Substitutions in a minibinder against Ferredoxin 1

Target, Ferredoxin 1: MTFVVTDNCIKCKYTDCVEVCPVDCFYEGPNFLVIHPDECIDCALCEPECPAQAIFSEDEVPEDQQEFIELNADLAEVWPNITEKKDALADAEEWDGVKDKLQYLER

Starting binder: SSEEKREIMRERREKIESLERKPSNEEMIEKMLILLEIMEEGGWDMEISEELLELAMAVLIQDEDEEVRELMKEVLADMMRFYKAERRANQ

In silico complex, binder last:
């Protein structure tokens, strides 16, 4: 079982979760983060650390966000690994809490 | 690469499972406390930090007691922040 980064991370990209991941299984795009499902060890450390509350255990992903499960797996295969916390995106606080941000995902 | 990381994690899990005698979570936690005292007195040490992380992950993965698991998450998160900060400083 794995954890999944979901919609609210888009355009925020706080990266606090990266700081606590013992296996460095996060991968980054321009405005989003994803978790590699095969590298994740199901430790749950990242979930409480996300200021956007965008990280869920796979079986707890909201019903309207289930597409992020496959999206995480797919993007983790092509995006570069991120192992250190970075500054959030400049407008993160403006975008935090905005719904339906998948349309703004940069690949 | 993702394949290399998967291989490393598989090897790590196999090492934990192959321990000659599988220590209890209580024994692992006790050892962790001793290692933390050593680093508190003698300063940061990469090898001790790696052993601490392996023990903490083993306790967390076993999921034997929900209260222990929740406490370990708090401890491990702090240890990870410290470990990654020191890893960066020493690279």

None of these binders was made or tested, so every structure and binding effect described here is a prediction.

Trial 1. How does the starting design respond to K5Y+R87Y, in helices 1 and 4?

Prediction: Computed binding goes down. Binder Lys5 originally hydrogen-bonds to target Asn81 and the Asp24 backbone, while binder Arg87 forms a salt bridge with Asp24. The variant cannot be placed reliably on the target, plausibly because neutral tyrosines remove positive charge near that aspartate. The starting design remains the running best.

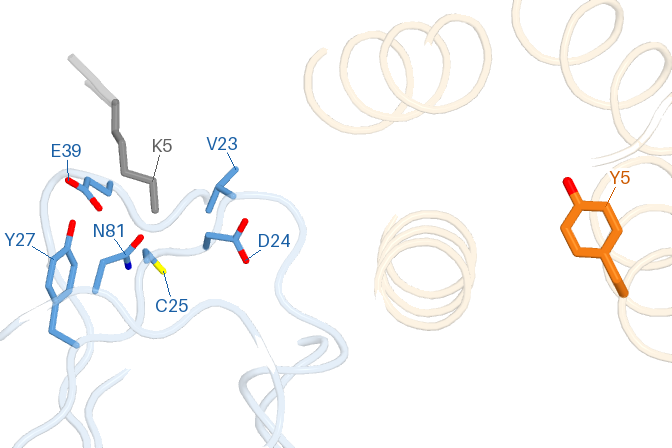
K5Y near target Asp24 and Asn81, with the old side chain gray, the new one orange and target residues blue. Here and below, any dashes link polar atoms that lie close in one sampled model; a bond that most other predictions lack is treated as absent in the text.

Trial 2. What does K73R+A77G do in helix 4?

Prediction: The modelled interaction gets weaker. In the running best, binder Lys73 rests against target Leu45, and binder Ala77 just grazes target Val20, Leu45 and Glu49. Arginine preserves the charge, while glycine may loosen the helix, but the variant's placement is too uncertain to reveal a cause.

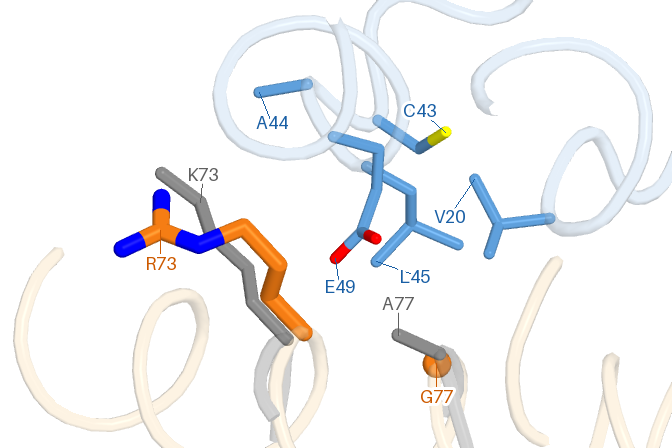
K73R+A77G beside target Val20, Leu45 and Glu49.

Trial 3. What is the effect of K84Y, also in helix 4?

Prediction: The variant is a poorer predicted binder. Binder Lys84 hydrogen-bonds to the backbones of target Val18 and Cys21, lies against Glu19 and pairs with Asp24. Tyrosine yields no dependable pose, suggesting that this site needs lysine's charged tip, which can donate several hydrogen bonds at once.

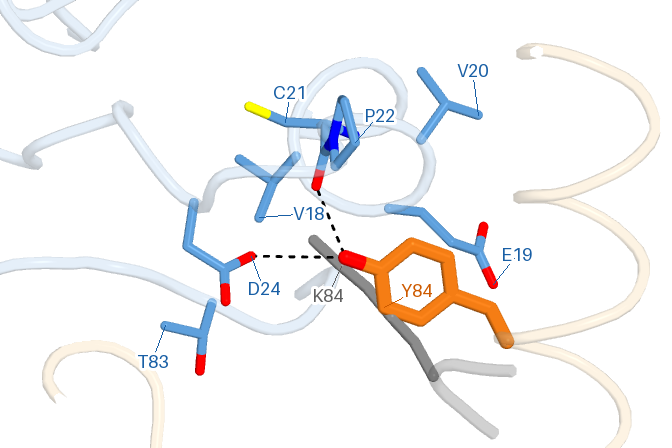
K84Y among target Val18, Glu19, Cys21 and Asp24.

Trial 4. What happens with the smaller side chains of K84G+R87A?

Prediction: Binding is less likely, by the model. Binder Lys84 and Arg87, a helical turn apart, both form salt bridges with target Asp24. Glycine and alanine can supply neither, which probably explains why no clear binding arrangement emerges.

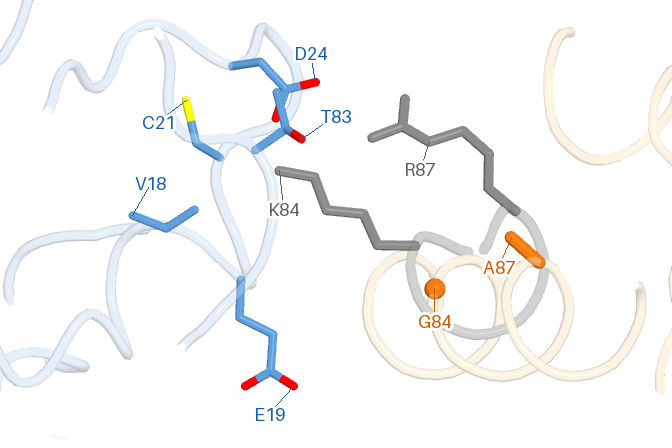
K84G+R87A near target Val18, Cys21 and Asp24.

Trial 5. How does K5Q+M80H, in helices 1 and 4, fare?

Prediction: The pair is expected to destabilize the complex. Binder Met80 normally covers target Val20 and Pro22, a nonpolar patch that may suit the more polar histidine poorly. Glutamine also removes the charge of binder Lys5. The new contacts are uncertain, and either substitution could be responsible.

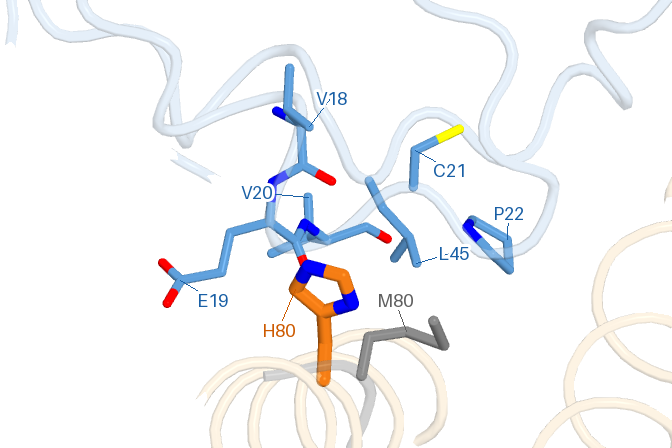
M80H beside target Val20 and Pro22.

Trial 6. What follows from K5E+L35K+L60A+K73V, one substitution in each helix?

Prediction: Computed binding falls. No reliable pose is found, but the old contacts offer clues. Binder Glu5 would bring negative charge toward target Asp24, and shortening binder Leu60 and Lys73 could cost their packing against target Cys43 and Leu45, respectively. Binder Leu35 has no consistent target contact to lose.

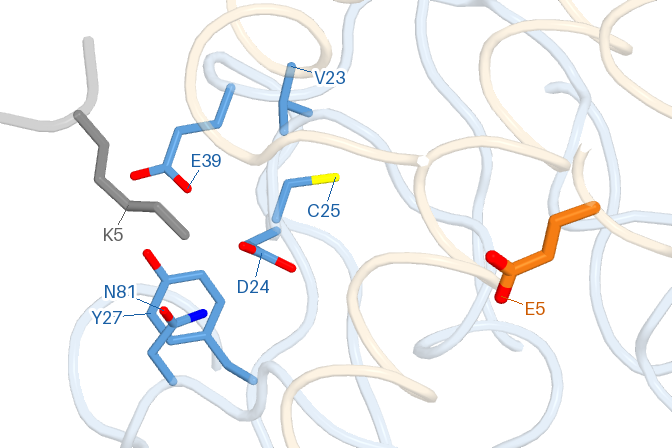
K5E near target Asp24, Glu39 and Asn81.

Trial 7. How does S2P+R6E+M57E+K73I, across helices 1, 3 and 4, compare with the running best?

Prediction: It makes a poorer predicted binder. Beforehand, binder Ser2 hydrogen-bonds to target Glu39, and binder Arg6 hydrogen-bonds to target His36 and pairs with Asp38 and Glu77. Binder Met57 meets target Pro22 and Ile41, and binder Lys73 meets target Leu45. The variant's position is unresolved, but two added glutamates seem ill suited to these acidic and nonpolar surfaces.

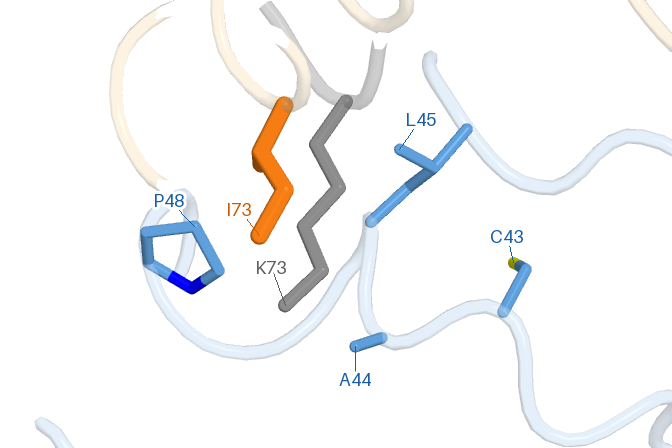
K73I beside target Cys43, Ala44 and Leu45.

Trial 8. What does L76V do in helix 4?

Prediction: It weakens the modelled interaction. Binder Leu76 sits against target Leu45, whereas the valine variant has no trustworthy placement. Valine is also nonpolar, but it is shorter and less favorable in helices, so reach or helix stability may be what is lost.

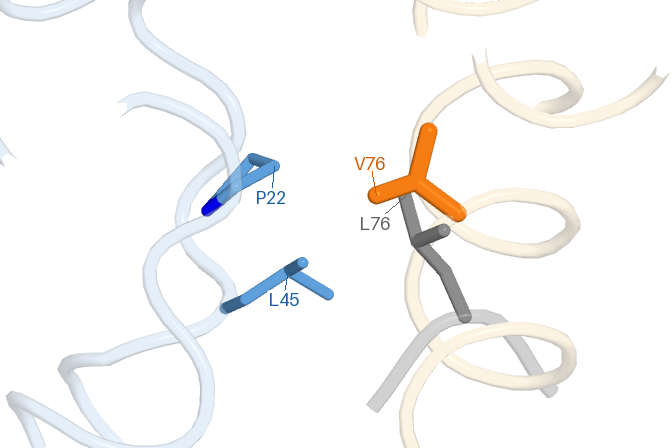
L76V near target Pro22 and Leu45.

Trial 9. What comes of S2Y+R12V+R13F+K84Y, in helices 1 and 4?

Prediction: This variant is less likely to bind, by the model. Its contacts cannot be assigned. It replaces binder Ser2, the hydrogen-bond partner of target Glu39, and two arginines without lasting target contacts. It also repeats K84Y, which lowers computed binding alone and may be explanation enough.

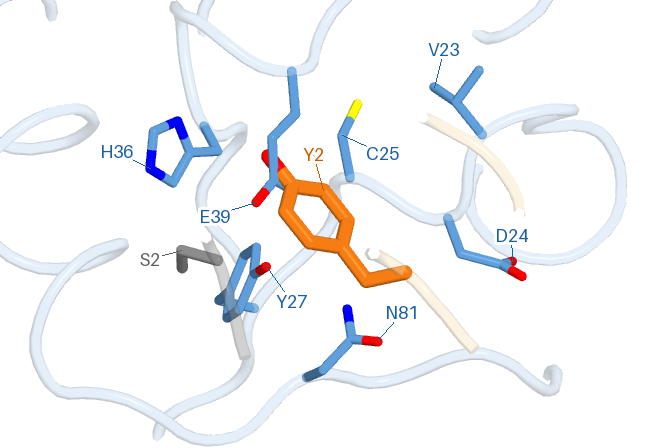
S2Y near target His36 and Glu39.

Trial 10. What happens with W44L+A77R, in a loop and helix 4?

Prediction: The modelled interaction gets much stronger. Where alanine hardly reached the target, binder Arg77 lies against target Val20, Leu45, Pro48 and Glu49, hydrogen-bonds to the Ala44 and Leu45 backbones, and forms a salt bridge with Glu49. Arginine suits such a mixed site because its long stem can pack while its charged end makes polar bonds.

The pose also shifts: binder Arg88 gains a salt bridge with target Glu19, and binder Met57 loses touch with target Pro22. Binder position 44 has no persistent target contact before or after, so A77R is the likelier cause, though it is not tried alone. Both substitutions enter the running best.

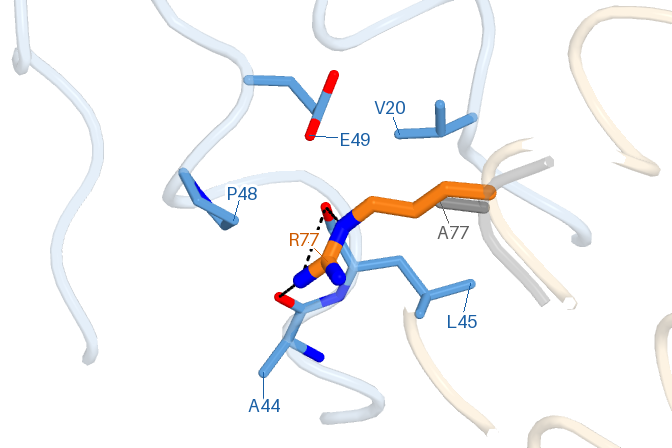
A77R among target Val20, Ala44, Leu45, Pro48 and Glu49.

Trial 11. How does K73R+R77M+K84Y+R88Q, all in helix 4, affect this design?

Prediction: Computed binding drops sharply. Binder Arg77, Lys84 and Arg88 pair with target Glu49, Asp24 and Glu19, respectively, and all three become neutral, while K73R keeps its charge beside target Leu45. Losing those salt bridges and the accompanying backbone hydrogen bonds could explain why no credible pose remains.

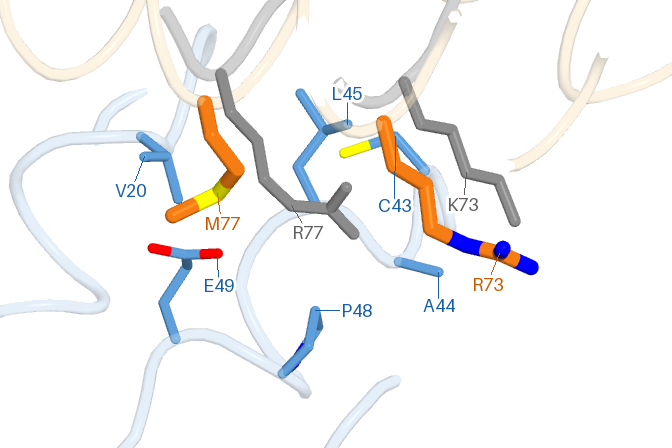
R77M and K73R near target Ala44, Leu45 and Glu49.

Trial 12. What does R88L do on its own, near the end of helix 4?

Prediction: It gives a far poorer predicted binder. Binder Arg88 forms a salt bridge with target Glu19 and leans against target Glu84. Leucine offers these acidic neighbors no complementary charge, and the complex is no longer modelled with confidence. Even this close to the chain's end, a charged side chain appears to matter greatly.

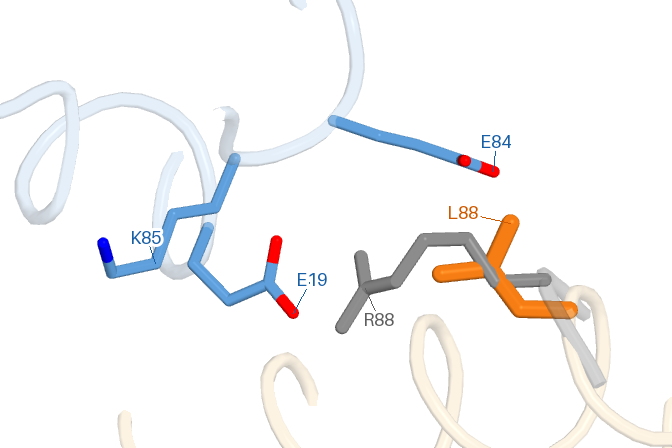
R88L beside target Glu19, Glu84 and Lys85.

Trial 13. What is the effect of I61F in helix 3?

Prediction: Computed binding goes up by a large margin. Binder Ile61 makes no sustained contact with the target, but Phe61 settles against Ile41, Asp42 and Cys43 in a target loop. The longer, flat aromatic side chain apparently spans a gap that isoleucine cannot. Binder Met57 also recovers its contact with target Pro22, and I61F is carried forward.

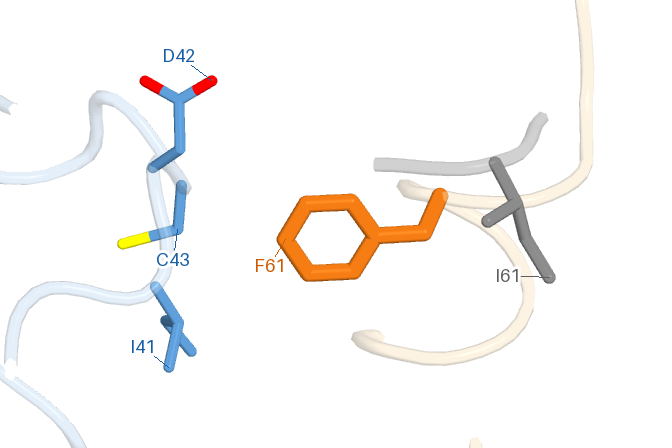
I61F beside target Ile41, Asp42 and Cys43.

Trial 14. How does M57L, one turn away in helix 3, fare?

Prediction: The modelled interaction gets weaker. Binder Met57 reaches both target Pro22 and Ile41, while Leu57 keeps only Ile41. Binder Arg87 gains a hydrogen bond to the target Thr83 backbone, but this seemingly does not make up for the lost packing. The running best keeps methionine.

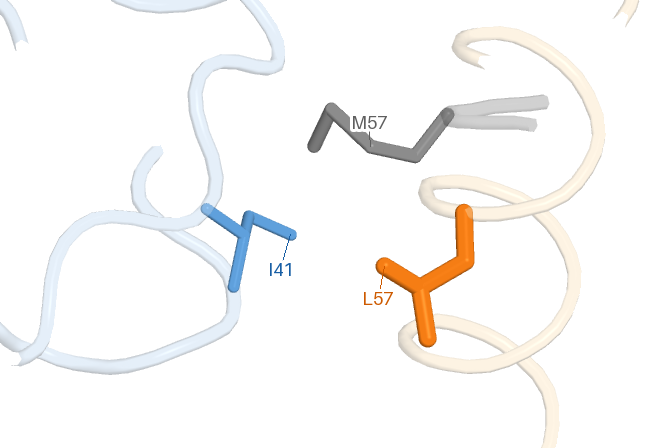
M57L beside target Ile41.

Trial 15. What happens with L35K+S49A+L52F+M57L, in helices 2 and 3?

Prediction: The combination is expected to stabilize the complex. Here binder Leu57 contacts both target Pro22 and Ile41, and binder Arg87 again gains the bond to the target Thr83 backbone. Binder positions 35, 49 and 52 have no regular target contact before or after. Since M57L alone lowers computed binding, one or more of its companions must help, perhaps by adjusting how helix 3 sits, though the contacts do not show which. All four join the running best.

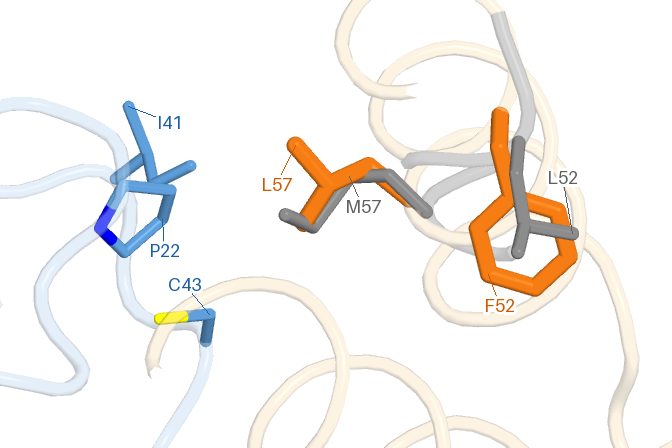
M57L and L52F, shown with target Pro22, Ile41 and Cys43.

Trial 16. How does the design respond to L57I+F61M?

Prediction: It becomes much less likely to bind, by the model. Binder Ile57 keeps target Pro22 but loses Ile41, and binder Met61 only brushes Ile41, where phenylalanine covered Ile41, Asp42 and Cys43. Both replacements are hydrophobic, which suggests that this target loop needs a matching shape as well as a nonpolar partner.

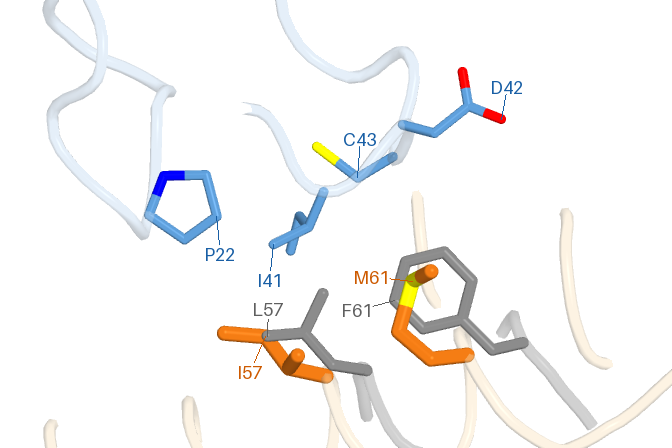
L57I+F61M near target Pro22, Ile41, Asp42 and Cys43.

Trial 17. What does L57M+F61L do at the same positions?

Prediction: Computed binding goes down. Binder Met57 holds target Pro22 but not Ile41, and binder Leu61 merely skims target Ile41 and Asp42. Methionine reaches both its partners in an earlier design containing Phe61, so the missing ring is the more plausible cause, although the two substitutions are not separated here. Neither is kept.

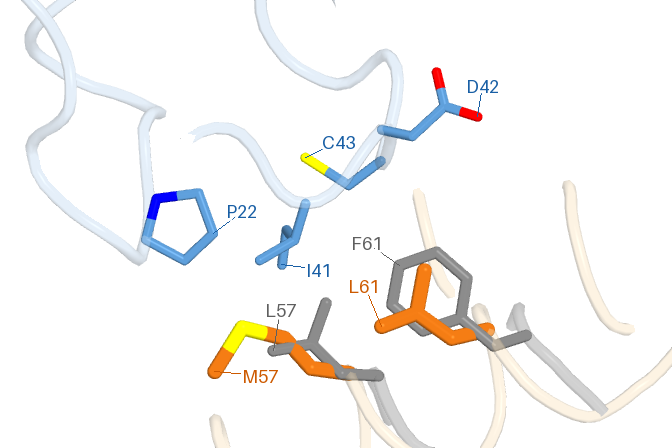
L57M+F61L near target Pro22, Ile41, Asp42 and Cys43.

The best design overall comes from trial 15 and carries L35K+W44L+S49A+L52F+M57L+I61F+A77R. It is a far better predicted binder than the starting design, and its interface is modelled with confidence.

Final binder: SSEEKREIMRERREKIESLERKPSNEEMIEKMLIKLEIMEEGGLDMEIAEEFLELALAVLFQDEDEEVRELMKEVLRDMMRFYKAERRANQ

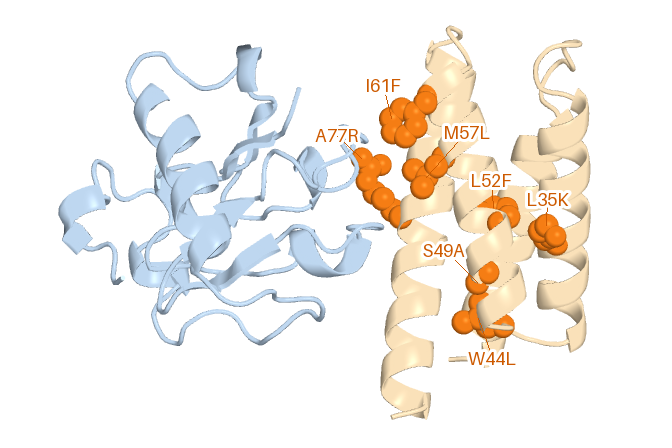
The whole final complex, with the target pale blue, the binder pale orange and the side chains that differ from the start as orange spheres.

Against Ferredoxin 1, the predictions favor nonpolar packing bordered by positive charge, presented by binder helices 3 and 4. Along helix 4 they favor long, basic side chains: Arg77 and Arg81 for target Glu49, Lys84 and Arg87 for target Asp24, and Arg88 for target Glu19, with Arg87 and Arg88 also pairing with target Glu84. Binder Arg77, Lys84 and Arg87 additionally hydrogen-bond to the target backbone.

For packing, they favor an aromatic ring at binder position 61 against target Ile41, Asp42 and Cys43. Binder position 57 takes leucine or methionine, depending on its surroundings, and ideally touches both target Pro22 and Ile41. Binder Leu60 covers target Cys43, binder Lys73 and Leu76 cover target Leu45, and binder Met80 covers target Val20 and Pro22.

Single substitutions give the clearest support for binder Phe61, Leu76, Lys84 and Arg88, while the other preferences rest largely on contacts and combined changes. The predictions argue against neutralizing the basic face of helix 4, placing glutamates near the target's acidic residues, and shortening the side chains that reach its nonpolar patches.